# Nanobody variants against Bradyrhizobium diazoefficiens FlbT 2

The target is probable flagellum biosynthesis repressor protein FlbT 2 from Bradyrhizobium diazoefficiens.

Target sequence: MKISLRAGERIYINGAVLRVDRKVSVELVNDVMFLLEGQIMQASDATTAMRQLYFIVQLMLMNPTDVRDASALYGQHHAALVAVCESREMLDGLVAIDELVGATRYFEALKRIRALFPVEQAILAGVATDIPFEAA

Starting nanobody (VHH), numbered sequentially along the chain: QLQLVESGGGLVQAGGSLRLSCTASGRTDAMGWFRQGPGKEREFVALIFLTNGSTYYADSVKGRFTISRDNAKNTLYLQMNSLKSEDTAVYYCAAIAADPDTLFPSLYWGKGTRVTVSS

The two are predicted to dock like this:
């Protein structure tokens, strides 16, 4: 995969944070976990329950020495979401996220959480799916 | 760089109450409390997201502990009621804030304040 970075742009790659002093093109020759600067959620954007879940999982990805403490926070937040969720699409997504987090696949979990942002937005705007909640 | 200073720990009788405080030296995105009991690993107690005021509690403290924030004083509180001997721990203030160099959210810790609940 090839990535273009602007001068001064930061990238998180597999535990390292790099900043480029000039526009560069970088090829990732093998699969690695990475976040572009634009994929790092800021607190000002963590304004919904799903965005807060993203923020917590992002902590787990980027702070491996604090994973145990962040996992406890994740577990409480995820359980709260499941308890109030009535959308089947959202529930299926929350289950998939929990499986990925339990397998320490945080990068993939973040991708799944992002895919649910439009679903959450529709629910909050009152355009919810009317599919009845069903327990597993 | 972010400094977190806890206060309010001490000795209290079972069934009593105690209020912990934590002052942050800068902006934070979320703040919370963790605790470490004797011979145990550190565990989550409570969290508040500063963006919308959402609060979360560990099951073991739900209904007995209340987390709150005074934004004007940049101070986090933990009101602990109906204290039990199992609440004996060092309580750590925690904050989530962006690292100014990396822009990445990081977890910052205070030094802790000791709470002892006697029977």
């Amino acid at each position: 995969m090839k990535i273009s970075l602007r001068a001064g742009e930061r990238i998180y790659i597999n535990g390292a944070v790099l900043r480029v002093d000039r526009k560069v093109s970088v090829e990732l020759v093998n699969d690695v976990m990475f976040l572009l600067e634009g994929q790092i959620m800021q607190a000002s954007d963590a304004t919904t329950a799903m965005r807060q879940l993203y923020f917590i999982v992002q902590l787990m990805l980027m702070n491996p020495t604090d994973v145990r403490d962040a996992s406890a926070l994740y577990g409480q937040h995820h359980a709260a979401l499941v308890a109030v969720c009535e959308s089947r699409e959202m529930l299926d997504g929350l289950v998939a996220i929990d499986e990925l987090v339990g397998a320490t696949r945080y990068f993939e979990a973040l991708k799944r959480i992002r895919a649910l942002f439009p679903v959450e937005q529709a629910i909050l705007a009152g355009v919810a799916t009317d599919i009845p909640f069903e327990a597993a | 760089q972010l400094q977190l200073v806890e206060s309010g720990g001490g000795l209290v009788q079972a069934g009593g109450s105690l209020r912990l405080s934590c002052t942050a030296s800068g902006r934070t995105d979320a703040m919370g409390w963790f605790r470490q009991g004797p011979g145990k690993e550190r565990e989550f107690v409570a969290l508040i997201f500063l963006t919308n005021g959402s609060t979360y509690y560990a099951d073991s403290v739900k209904g007995r502990f209340t987390i709150s924030r005074d934004n004007a004083k940049n101070t986090l509180y933990l009101q602990m009621n109906s204290l039990k001997s199992e609440d004996t721990a060092v309580y750590y203030c925690a904050a989530i804030a962006a690292d100014p160099d990396t822009l990445f959210p990081s977890l910052y810790w205070g030094k802790g304040t000791r709470v002892t609940v006697s029977s």

All structures and binding effects described here are computed, and none has been measured.

(1) In this binder, F49→H + L103→K is predicted to leave binding about the same. Binder F49 rests against target helix residues Q52 and F55, whereas H49 only grazes A43 and A46. Binder L103 contacts target R10 and forms a backbone hydrogen bond to Q42, and K103 keeps only faint contact with either. These losses do not explain the neutral result. The starting sequence remains the working design.

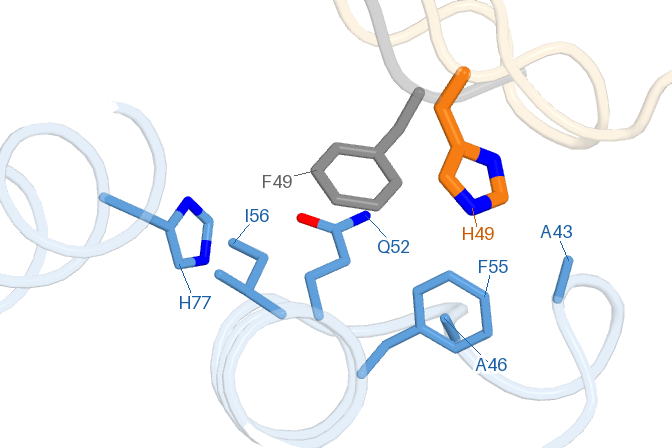
Binder swap F49→H, with the old side chain in gray, the new one in orange, and target residues including A43, A46, Q52 and F55 in blue. Here and below, any dashes link polar atoms that lie close in one sampled model; the text goes by what most predictions agree on, which may be fewer bonds.

(2) For predicted binding to the target, F104→I + P105→D is highly beneficial. Binder I104 keeps the phenylalanine's contacts with target V17 and M62 and trades I40 for the strand residue Y12. Binder D105 stays against target F55, as the proline does, and adds a backbone hydrogen bond to loop residue N63. A branched aliphatic side chain may fit this hydrophobic patch better, and replacing proline frees a backbone NH for hydrogen bonding, but neither swap is tested alone. This mutant becomes the working design.

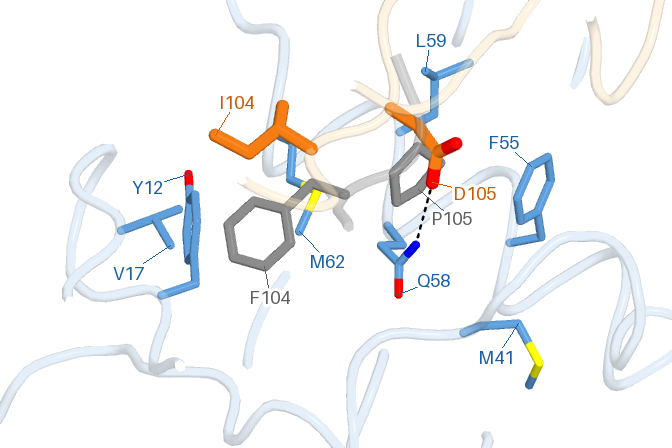
Binder swaps F104→I + P105→D, with target residues including Y12, V17, F55 and M62.

(3) With T55→M + S106→L introduced, the modelled affinity of the binder for the target falls slightly. Binder position 55 has no lasting target contact before or after. Binder S106 hydrogen-bonds to target N63, while L106, lacking a hydroxyl, only brushes L59 and N63. Losing that bond may contribute, as may the loss of a backbone hydrogen bond from binder D101 to target R10. Neither swap is kept.

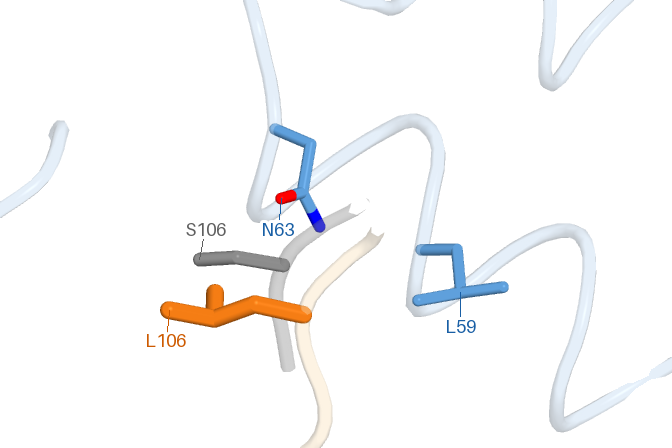
Binder swap S106→L beside target L59 and N63.

(4) In this binder, N52→T + Y56→S slightly boosts predicted binding. Binder T52 settles against target loop residue T47, which N52 hardly reaches. The small binder S56 gives up the tyrosine's hydrogen bond to target Q52 and its packing against Q52 and H77. Elsewhere, binder F49 gains contact with target A46, and binder L103 with target I40. The new packing may just outweigh the losses, and both swaps enter the working design.

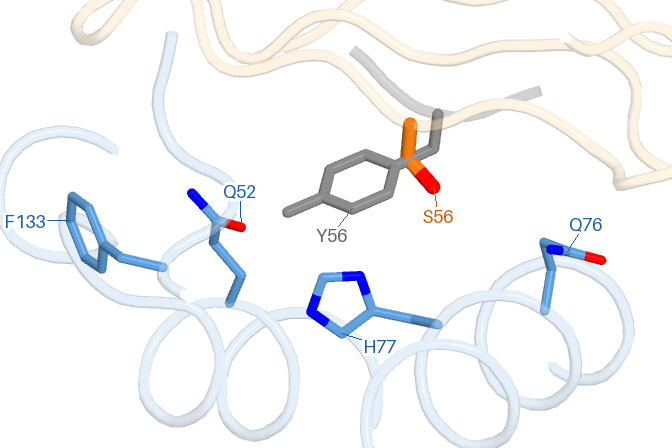
Binder swap Y56→S with target Q52, Q76, H77 and F133.

(5) For binding to the target, F49→W + S106→R is computed to be inconsequential. Binder W49 retains target Q52 and F55 and exchanges A46 for I56, suggesting that this helix face accommodates a larger ring without rewarding it. Binder R106, like the serine, sits loosely near target L59 and N63, and it approaches D66 without forming a salt bridge. The working design is unchanged.

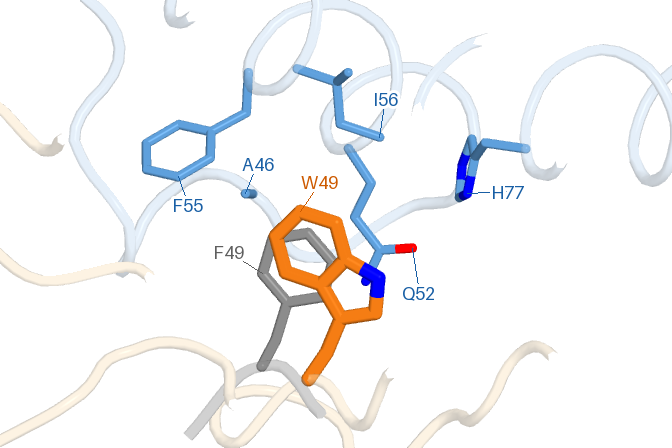
Binder swap F49→W with target A46, Q52, F55, I56 and H77.

(6) With S54→N + L103→K introduced, the binder's expected affinity holds steady. Binder N54 loses the serine's hydrogen bond to target Q52, but binder T52 gains one to the same residue, which may compensate. Binder K103 replaces the leucine's packing against target R10, E37 and I40 with a backbone hydrogen bond to Q42. The mutant is not carried forward.

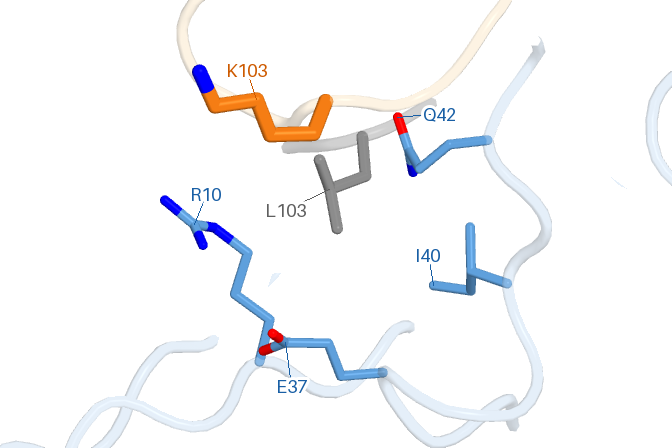
Binder swap L103→K with target R10, E37, I40 and Q42.

(7) In this binder, L103→G + S106→R does not appreciably alter predicted binding. Binder G103 has no side chain to lay against target R10, E37 and I40, but it makes backbone hydrogen bonds to R10 and Q42. Binder position 106 stays at the fringe of target L59 and N63. The leucine side chain thus appears dispensable here despite its contacts. The working design stands.

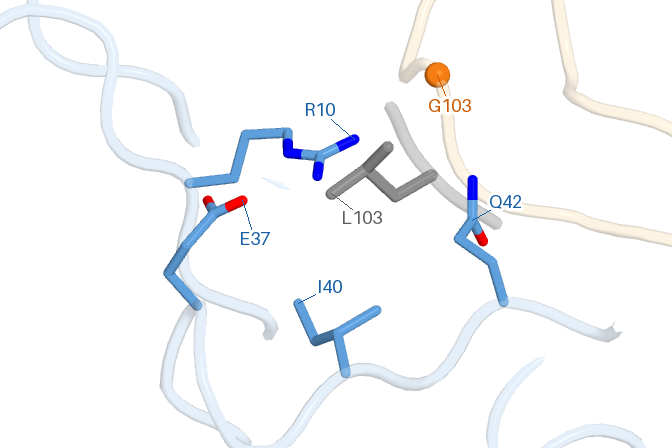
Binder swap L103→G with target R10, E37, I40 and Q42.

(8) For modelled binding to the target, T51→V + T52→N is beneficial. Binder V51 loses the threonine's hydrogen bond to the backbone of target A43, but keeps contact with S44 and extends to T47. Binder position 52, now back to its starting asparagine, exchanges packing against target T47 for hydrogen bonds to the T47 backbone and to Q52. The swaps may cooperate, with valine taking over the packing while the amide links the target's loop and helix. Both join the working design.

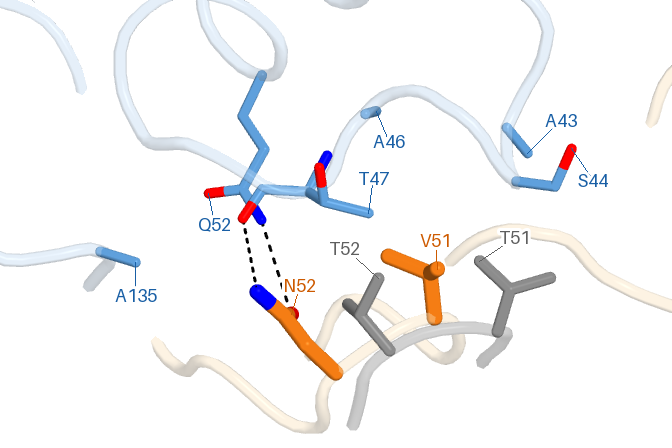
Binder swaps T51→V + T52→N, with target residues including A43, S44, T47 and Q52.

(9) With V51→M + S54→V introduced, the predicted affinity falls. Binder M51 keeps the valine's contact with target S44 but not with T47. Binder V54 cannot reproduce the serine's hydrogen bond to target Q52 and lies against A136 instead. Either a poorer fit of the long methionine or the missing hydroxyl could be responsible. Both swaps are dropped.

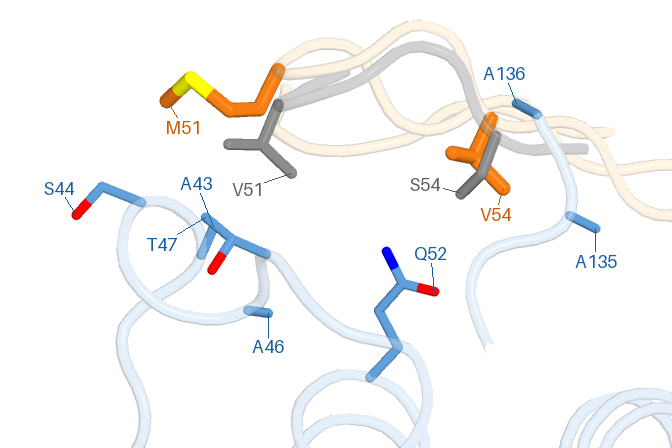
Binder swaps V51→M + S54→V, with target residues including S44, T47, Q52 and A136.

(10) In this binder, D29→F + L103→G reduces computed binding. Binder F29 contacts target A43 just as the aspartate does, so the ring finds no new partner. Binder G103 loses the leucine's contacts with target R10, E37 and I40 and, unlike in mutant 7, forms no hydrogen bonds in return. The earlier tolerance of glycine casts some suspicion on F29, although the backgrounds differ and the swap is not isolated. The working design is retained.

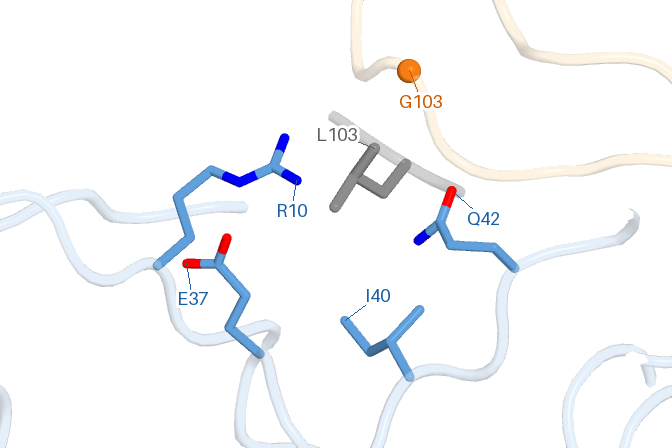
Binder swap L103→G near target R10, E37, I40 and Q42.

(11) For binding to the target, F49→W + L107→F is predicted to matter little. Binder W49 adds target A46 to the existing contacts with Q52, F55 and I56. Binder F107 keeps the leucine's contact with target D66, adds a backbone hydrogen bond to it, and reaches D69 and A70. Losses elsewhere, including the salt bridge from binder E41 to target R68, may cancel these gains. Neither swap is adopted.

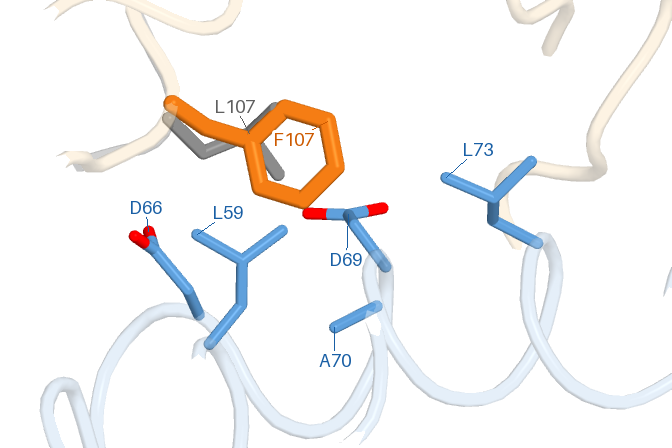
Binder swap L107→F with target L59, D66, D69, A70 and L73.

(12) With S54→N + D101→W introduced, the modelled affinity drops. Binder N54 again loses the hydrogen bond to target Q52, and binder W101 only skims target R10, where D101 makes a backbone hydrogen bond. Removing a negative charge near that arginine may also be unfavorable, but the swaps' effects cannot be separated. The working design stays as it is.

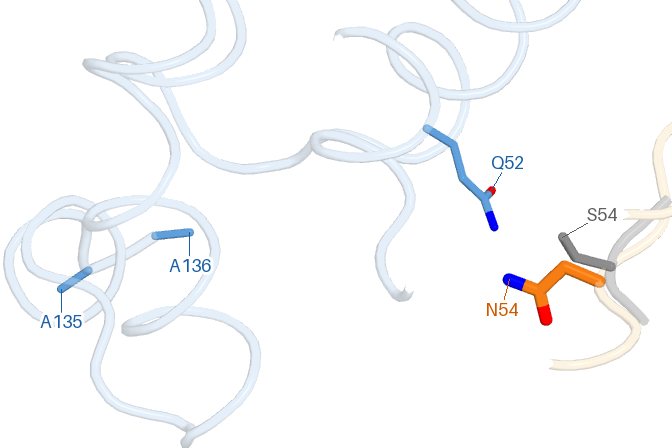
Binder swap S54→N with target Q52, A135 and A136.

(13) In this binder, L47→M + F49→R is expected to reduce binding. Binder M47 largely loses the leucine's contact with target L73. Binder R49 still meets target Q52 but leaves F55 and I56. A charged side chain probably suits this nonpolar surface poorly. However, H49 also loses target F55 in mutant 1 with no net penalty, so that loss alone is an unlikely explanation, and M47 may share the cost. The mutant is set aside.

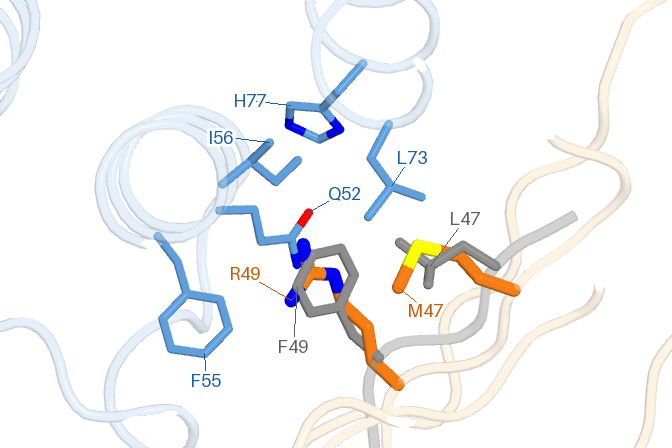
Binder swaps L47→M + F49→R with target Q52, F55, I56, L73 and H77.

(14) For predicted binding to the target, P100→D + L103→G is inconsequential. Binder P100 has only a glancing contact with target R10, and D100 has no stable one. Binder G103 gives up packing against target R10, E37 and I40, again suggesting that the leucine is not essential, although a new main-chain hydrogen bond between binder T55 and target A136 may compensate. The swaps are not kept.

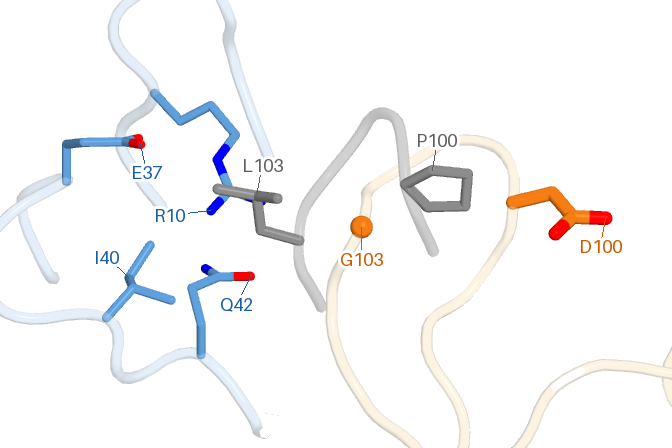
Binder swaps P100→D + L103→G with target R10, E37, I40 and Q42.

The best design overall is mutant 8, which differs from the start by T51→V + Y56→S + F104→I + P105→D. It is predicted to bind far better than the start, and its interface is modelled with confidence.

Final sequence: QLQLVESGGGLVQAGGSLRLSCTASGRTDAMGWFRQGPGKEREFVALIFLVNGSTSYADSVKGRFTISRDNAKNTLYLQMNSLKSEDTAVYYCAAIAADPDTLIDSLYWGKGTRVTVSS

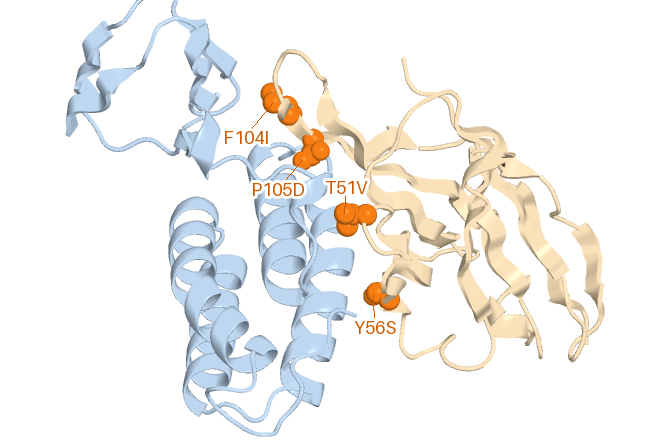
The final complex, with the target in pale blue, the binder in pale orange, and side chains that differ from the start as orange spheres.

The predictions favor a binder that covers the target's nonpolar surface. Binder I104 meets target Y12, V17 and M62, binder F49 and I96 together cover target F55, I56 and L59, and binder F34, F44 and L47 surround target L73. The largest gain comes from a branched aliphatic residue at binder position 104 paired with aspartate in place of proline at 105, which hydrogen-bonds to target Q58 and N63 in the final model. Near target T47 and Q52, the favored binder residues are a compact valine at 51 and small polar side chains at 52 and 54. Binder E41 and R42 form salt bridges to target R68 and D69, though neither is varied.

The predictions tolerate an uncharged aromatic ring at binder position 49 and quite different residues at 103, while larger rings at 49 and 107 bring no net gain. They disfavor the pairs that put arginine at 49 with methionine at 47, methionine at 51 with valine at 54, or a bulky aromatic in place of D29 or D101, and, slightly, methionine at 55 with leucine at 106. Because every mutant carries two swaps, each single-position preference remains an inference.